# A nanobody on the helical face of an ABM domain

The nanobody studied here covers a largely helical surface of an ABM domain-containing protein from Actinomycetes. Two stretches of the target chain form this surface, and both mix hydrophobic side chains with charged ones.

Target sequence: MTTLHIDNTVHDYDSWKEAFDRYESFRKERGVRSYRIARDAADPQRVFVDLDFDDAGAATEFRGALEKIWATPLSQSQMIGHGAPMLLDVVVSRTL

Starting nanobody: QVQLVESGGGLVQAGGSLRLSCVVSGSISKYGLMGWYRQAPGKQRELVAAILDDGFANYVDSVKGRFTISKDNAKKTVYLQMNSLKPEDTADYFCNLEDFSSDEPSVWGQGTQVTVSS

The two are predicted to dock like this:
């Protein structure tokens, strides 16, 4: 499993989440199997997204699409900033 | 290969209206963003309005309430209805297509001139 890890800082979470939700069909079509959204408890404007893929190639292609979306003026108006997206190879996952 | 052809520009008095059209030829993905941009002499090109495939639209503040972006999927056409035009709206207006499902660069039309006289 490959996870695309996304680290965003947003102006307003609810506005950002509304925009995020508009791409749900795109995420599904491009091979996202599951995802998690978390906010930093100490800084709720900092929003982390993990997108899970079965295929590392699909994750790489999605990173390219994400960077294209981020380059649009529409996306730039909703975000204060973002870190570089990280491709993570998940080597251990456990539920205790 | 996708091509964009704008039309509908012209000379109009302040307070007047124009409707720009952008006809799309070729195949496009349903995961795209179409938009109208403008460029006044000596200035950088700026976004005016954008529309997603599902019809969600966004506008820059200076045109909100005056301009409306819309599309007709059957005609493969995106429109910009410009009402209450002001001299500061004078610019070349360009149609743009961004396809998020493709690595291809964005596509631009040739532009159509809008001149608003006082």
């Amino acid at each position: 499993m490959t996870t695309l890890h996304i680290d965003n800082t947003v102006h307003d979470y609810d506005s950002w989440k509304e925009a995020f939700d508009r791409y749900e069909s795109f995420r599904k079509e491009r091979g996202v199997r599951s995802y998690r959204i978390a906010r930093d408890a100490a800084d709720p404007q900092r929003v982390f997204v993990d997108l899970d893929f079965d295929d590392a190639g699909a994750a790489t292609e999605f990173r390219g699409a994400l960077e294209k979306i981020w380059a649009t003026p529409l996306s730039q108006s909703q975000m204060i900033g973002h870190g570089a997206p990280m491709l993570l190879d998940v080597v251990v996952s456990r539920t205790l | 290969q996708v091509q964009l052809v704008e039309s509908g520009g012209g000379l109009v008095q302040a307070g007047g209206s124009l409707r720009l059209s952008c006809v799309v030829s070729g195949s496009i993905s349903k995961y795209g963003l179409m938009g109208w941009y403008r460029q006044a002499p000596g200035k950088q090109r700026e976004l005016v309005a954008a529309i997603l495939d599902d019809g969600f639209a966004n506008y820059v503040d200076s045109v909100k309430g005056r301009f409306t972006i819309s599309k007709d999927n059957a005609k493969k056409t995106v429109y910009l209805q410009m009402n209450s035009l002001k001299p500061e709206d004078t610019a070349d207006y360009f149609c743009n297509l961004e396809d998020f499902s493709s690595d291809e660069p964005s596509v631009w039309g040739q532009g159509t001139q809008v001149t608003v006289s006082s």

Every structure and binding outcome below is a computational prediction, and none has been measured. Residues are numbered sequentially along each chain, not by an antibody scheme. Each candidate carries swaps in the nanobody and is compared with the reference, the best design so far.

## D99→Q/D103→Q

In the nanobody's CDR3, D99 forms a backbone hydrogen bond with target K68, and D103 grazes the same lysine. Removing both charges is expected to make little difference, so the starting design remains the reference. Q99 makes its backbone bond to target R30 instead, and gains elsewhere appear to offset the losses.

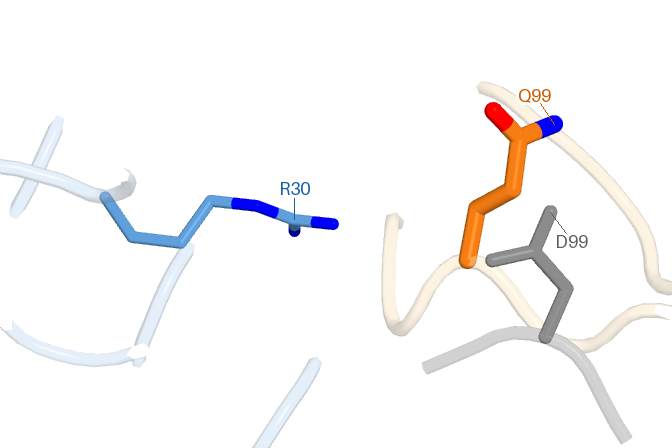
D99→Q near target R30, with the old side chain gray, the new one orange and target residues blue. Here and below, any dashes link polar atoms that lie close in one sampled model; the text follows the consensus of the predictions, so the two can differ.

## Y31→N/E104→Y

Y31 in CDR1 lies against target S25, F26 and E29 and hydrogen-bonds to E29, while E104 in CDR3 has a backbone bond to target K68. The pair is expected to hurt badly. No reliable pose emerges, possibly because asparagine cannot cover the patch that the ring does.

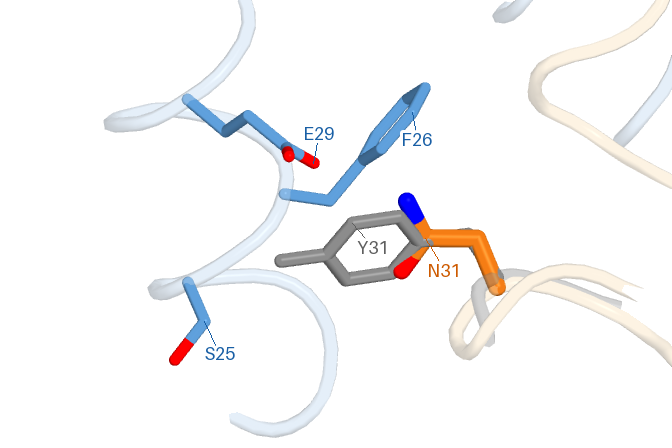
Y31→N laid onto the earlier pose, beside target S25, F26 and E29.

## Y31→H/F56→E/E98→Y

Along with Y31, this candidate changes F56 in CDR2, which rests on target R22, and E98 in CDR3, which forms a salt bridge with target K68. A large loss is expected. The placement becomes uncertain, and giving up both an aromatic contact and an ion pair may explain why.

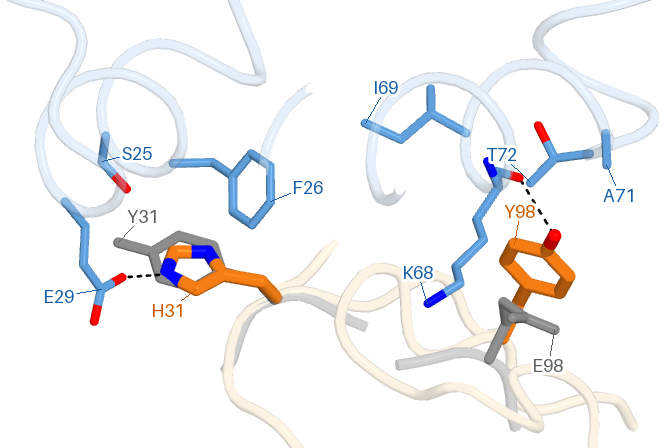
Y31→H and E98→Y, with target F26, E29, K68 and T72.

## Y31→F/G32→F/F56→W

Y31 covers the target's F26 patch, neighboring G32 makes no lasting contact, and F56 meets target R22. These swaps are expected to help greatly, and the candidate becomes the reference.

F31 covers the same patch without the hydrogen bond, and F32 has no steady partner. W56 spreads across target E18, A19 and R22 and hydrogen-bonds to E18. Its larger ring, well suited to lying against arginine, is a plausible contributor, though no swap is isolated.

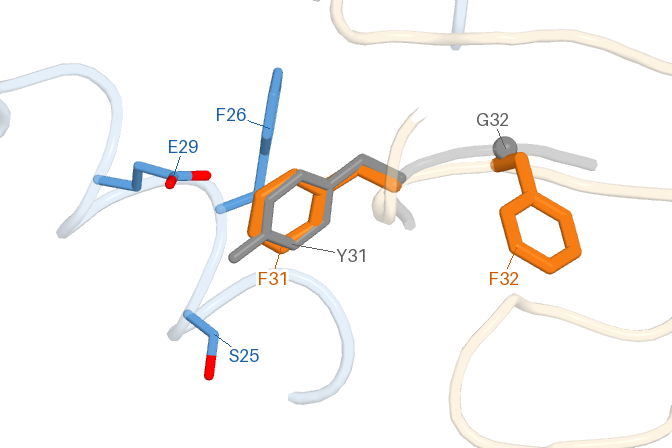
Y31→F and G32→F near target S25, F26 and E29.

## F31→Y/E98→K/F100→S/S102→N

F31 sits on the F26 patch. In CDR3, E98 touches target T72, F100 nestles among target Y23, K68, I69 and T72, and S102 has a backbone bond to K68. The set is expected to hurt severely and yields no trustworthy pose. Serine probably leaves a hydrophobic hollow unfilled, and K98 may repel K68.

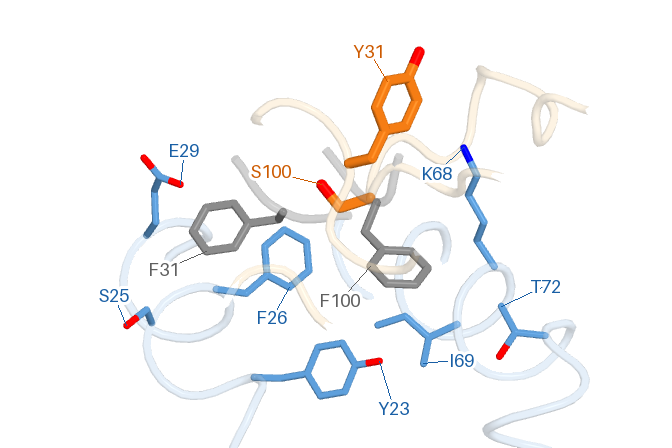
F100→S and F31→Y laid onto the earlier pose, with target Y23, F26, K68 and I69.

## L33→E/S102→Y

L33 in CDR1 contacts target T72 and L74, and S102 bonds through the backbone to K68. Together the swaps are expected to hurt considerably. E33 keeps both neighbors and adds a hydrogen bond to T72, but Y102 finds no steady partner. The lost K68 bond may contribute, although the contacts hardly explain so large a drop.

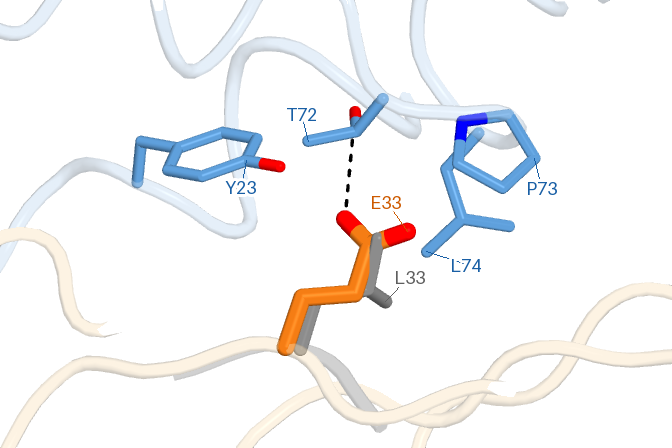
L33→E beside target Y23, T72, P73 and L74.

## D54→L/S101→A

D54 in CDR2 forms a salt bridge with target R22, while S101 in CDR3 only brushes target F26 and R30. Here too the swaps are expected to hurt badly. The model gives no dependable pose, and leucine's inability to pair with arginine is the likelier cause.

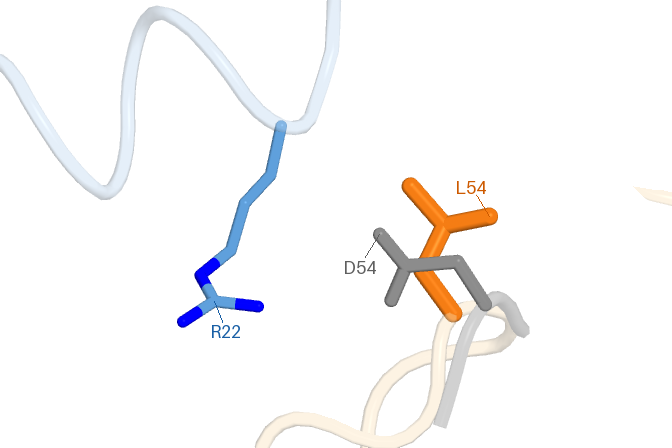
D54→L beside target R22.

## L33→E/N58→I/S102→Y/D103→P

L33 touches target T72 and L74, and N58 in CDR2 touches L74. S102 holds its backbone bond to K68, which D103 skims. This combination is expected to help and becomes the reference.

E33 hydrogen-bonds to T72 and to the backbone of L74, I58 covers P73 and L74, and Y102 settles against target G64 and A65. P103 has no steady contact. Since L33→E/S102→Y alone fared poorly on the same reference, the difference lies with N58→I, D103→P or both. Isoleucine plausibly suits the nonpolar patch, and proline may stiffen CDR3.

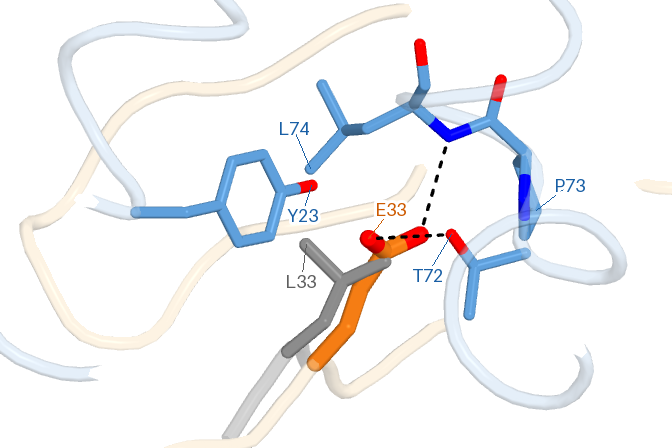
L33→E with target Y23, T72, P73 and L74.

## I58→S/F100→L

I58 covers target P73 and L74, and F100 now lies against target Y23, F26 and I69. Shrinking both is expected to hurt substantially. S58 loses P73, whereas L100 keeps all three neighbors. Less buried nonpolar surface is a likely reason, since a smaller residue can touch the same partners yet fill the space less well.

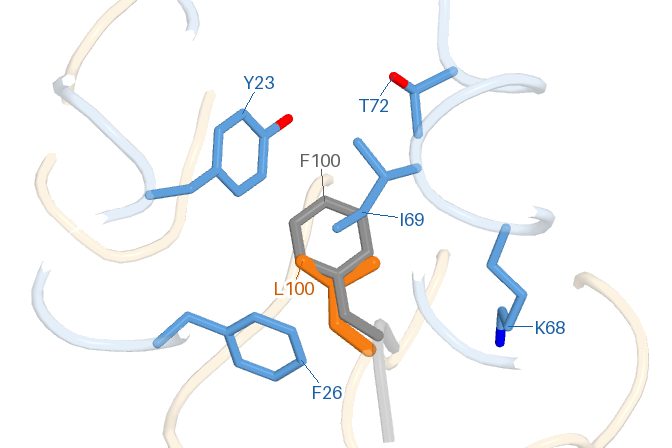
F100→L among target Y23, F26 and I69.

## F31→Y/I51→P/D99→Q/F100→Y

F31 and F100 both touch target F26, I51 in CDR2 grazes target L74, and D99 has its backbone bond to K68. The candidate is expected to hurt binding greatly, and its pose is unresolved. Proline may distort the strand leading into the CDR2 turn, or a hydroxyl at 100 may suit its nonpolar surroundings poorly.

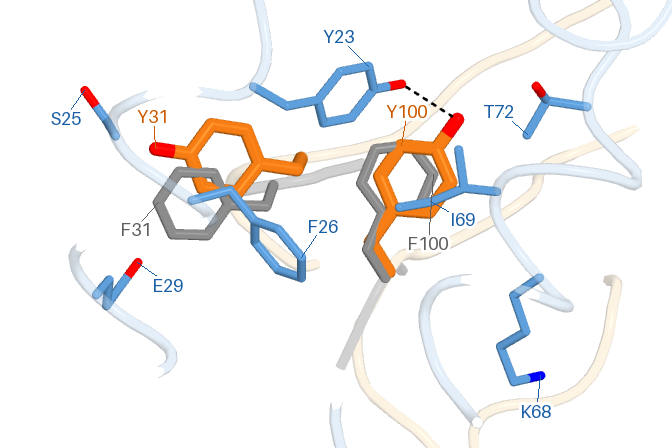
F100→Y and F31→Y, with target Y23, F26, E29 and I69.

## K30→R/E33→N/W56→D/E104→T

K30 in CDR1 pairs with target E29, and E33 bonds to T72 and L74. W56 contacts target A19, R22 and L74, and E104 has a backbone bond to K68. Changing all four is expected to do serious harm. With no credible pose to inspect, the lost tryptophan surface and the shorter reach at 33 are only suspects.

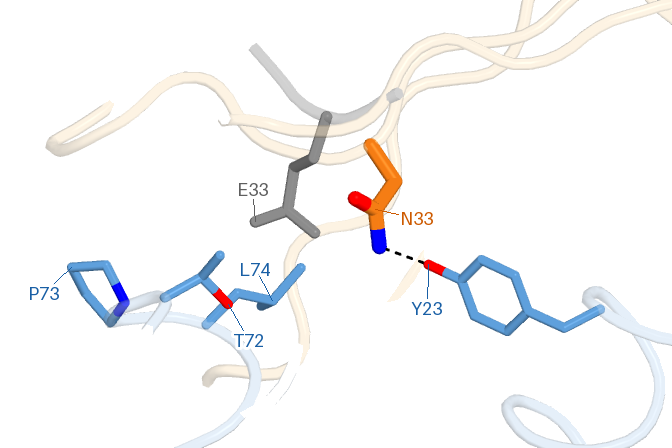
E33→N near target T72, P73 and L74.

## F31→Y/D54→S/F100→L

The two phenylalanines rest against target F26, and D54 pairs with R22. These swaps are expected to hurt markedly. Y31 regains the E29 hydrogen bond and L100 keeps its neighbors, but S54 scarcely reaches R22, and nanobody L52 loses target Y23. The broken salt bridge and the smaller residue at 100 may both matter.

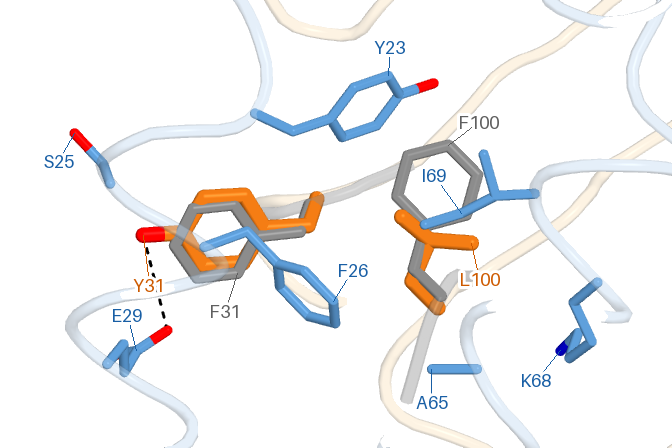
F100→L and F31→Y, with target Y23, F26, E29 and I69.

## W56→E/Y102→E

W56 lies across target A19, R22 and L74, and Y102 against G64 and A65. Two glutamates in their place are expected to hurt heavily, and no convincing pose is found. Although R22 is positive, an acid apparently cannot stand in for a broad ring beside it.

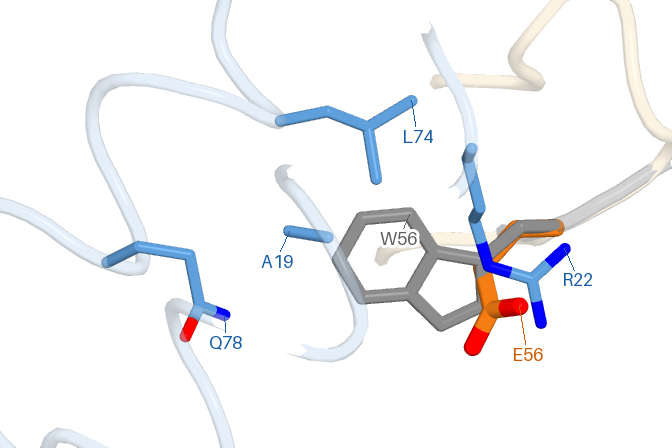
W56→E laid onto the earlier pose, with target A19, R22, L74 and Q78.

## I51→M/Y102→V

I51 makes only glancing contact with target L74, while Y102 rests on G64 and A65. The pair is expected to help, and it becomes the reference.

M51 has no steady target contact. V102 restores the backbone bond to K68, and F100 again reaches K68 and T72, although the salt bridge from K30 to target E29 disappears. The smaller valine may let CDR3 seat more closely, but methionine's share cannot be separated.

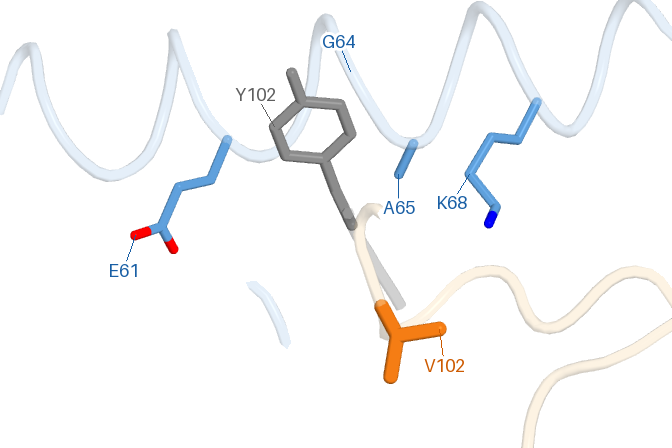
Y102→V near target E61, G64, A65 and K68.

## F31→Y/L52→T/F100→I/S101→T

F31 covers the F26 patch, and L52 in CDR2 touches target R22 and Y23. F100 fills the hollow between Y23, F26, K68, I69 and T72, and S101 hydrogen-bonds to target R30. The set is expected to hurt. Y31 adds hydrogen bonds, but T52 trades Y23 for L74 and I100 loses T72. The polar gains seem not to repay the looser packing.

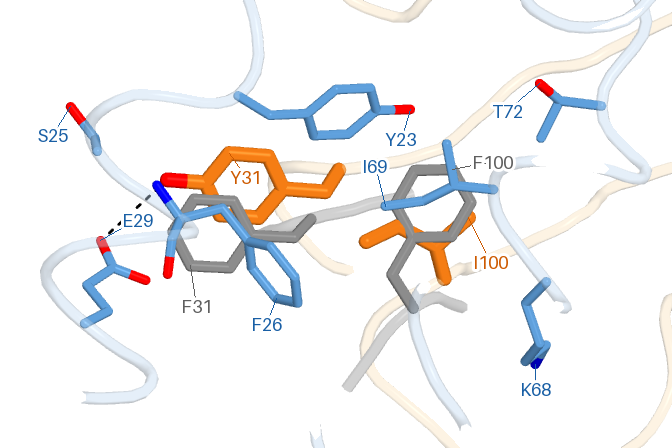
F100→I and F31→Y, with target Y23, F26, E29, I69 and T72.

## A50→I/E98→W/F100→V/P105→Y

A50 in CDR2 touches target P73. In CDR3, E98 pairs with K68, F100 occupies its hollow, and P105 skims K68. This candidate is also expected to hurt.

The nanobody adopts a different pose, with W98 against target A71, T72 and P73 and V100 touching only K68 and A71. I50 and Y105 make little or no contact. Losing both the ion pair and the ring at 100 probably unseats the loop.

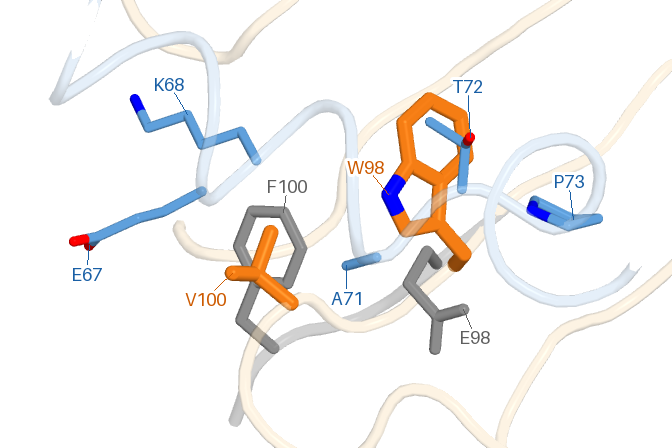
F100→V and E98→W near target K68, A71, T72 and P73, with the old binder laid onto the new pose.

## L52→V/E98→Y

L52 meets target R22 and Y23, while E98 touches T72 and forms the K68 salt bridge. The two swaps are expected to hurt sharply. V52 exchanges Y23 for L74, and Y98 bonds to the backbone of K68 but cannot match its charge. D99 also loses its bond to that lysine, suggesting a weaker hold around K68.

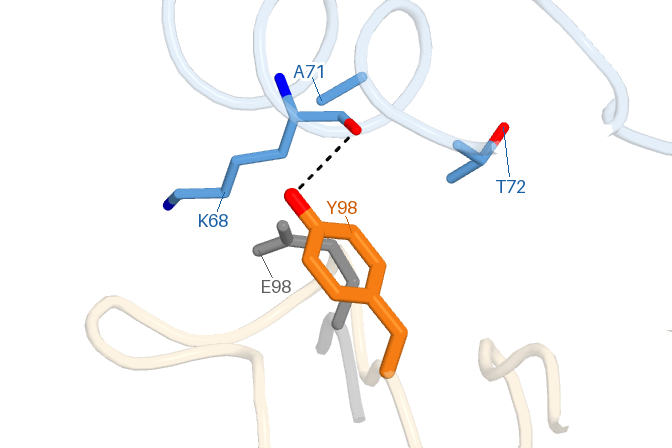
E98→Y beside target K68, A71 and T72.

## E33→Q/D54→T/D99→K

These three nanobody acids engage target T72 and L74, R22, and K68, respectively. Replacing them is expected to hurt a great deal, and the pose is left in doubt. A shift toward positive charge probably suits a site bearing R22 and K68 poorly.

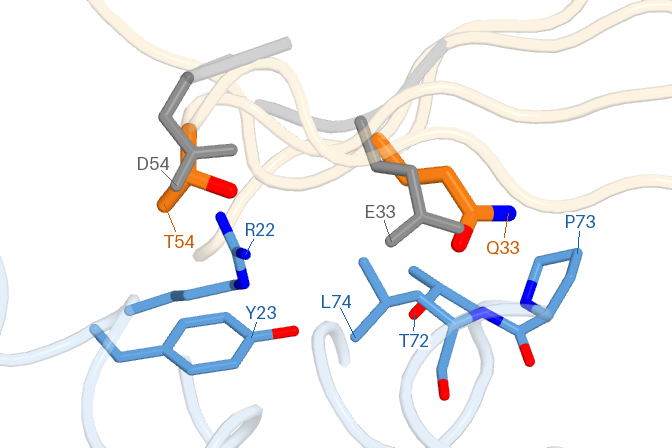
E33→Q and D54→T laid onto the earlier pose, with target R22, T72 and L74.

## F31→E/D54→A/I58→M/P105→G

F31 covers the F26 patch, D54 pairs with R22, I58 lies on P73 and L74, and P105 brushes K68. A steep loss is expected, with no well-defined pose. E31 would bring a negative charge close to target E29, and alanine cannot form the salt bridge.

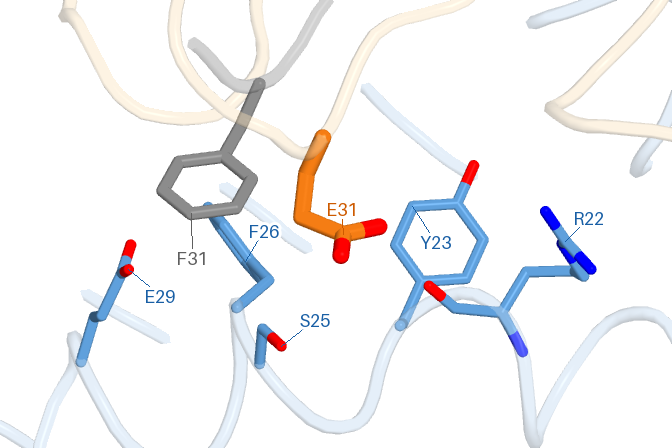
F31→E beside target S25, F26 and E29.

## What this surface asks of a binder

The best design is the reference produced by I51→M/Y102→V. It carries Y31→F/G32→F/L33→E/I51→M/F56→W/N58→I/S102→V/D103→P, has a confidently modelled interface, and is expected to bind far better than the start.

Final nanobody: QVQLVESGGGLVQAGGSLRLSCVVSGSISKFFEMGWYRQAPGKQRELVAAMLDDGWAIYVDSVKGRFTISKDNAKKTVYLQMNSLKPEDTADYFCNLEDFSVPEPSVWGQGTQVTVSS

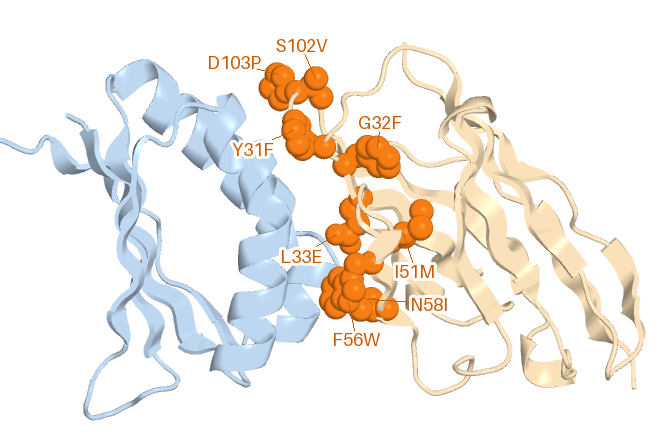
The final complex, with the target pale blue, the nanobody pale orange and side chains that differ from the start as orange spheres.

Because swaps always came in groups, preferences at single positions are inferences. The predictions favor three rings on the binder: F31 on target S25, F26 and E29, W56 against R22 and L74, and F100 in the hollow lined by Y23, F26 and I69. Nonpolar side chains complete the cover, with L52 reaching target Y23 and L47, A50 and I58 gathered around P73.

They also favor acids at binder positions 54 and 98, paired with target R22 and K68. CDR3 adds backbone bonds to K68 from positions 99, 102 and 104, and S101 bonds to R30. E33 serves target T72 and L74, but appears in improved designs only alongside I58 and P103.

The changes to avoid, by these predictions, are replacing F100, shortening L52, removing the acid at 54 or 98, and putting small polar or acidic residues in place of the rings at 31 and 56. On this surface, an extra hydrogen bond seldom seems to make up for lost packing or a broken salt bridge.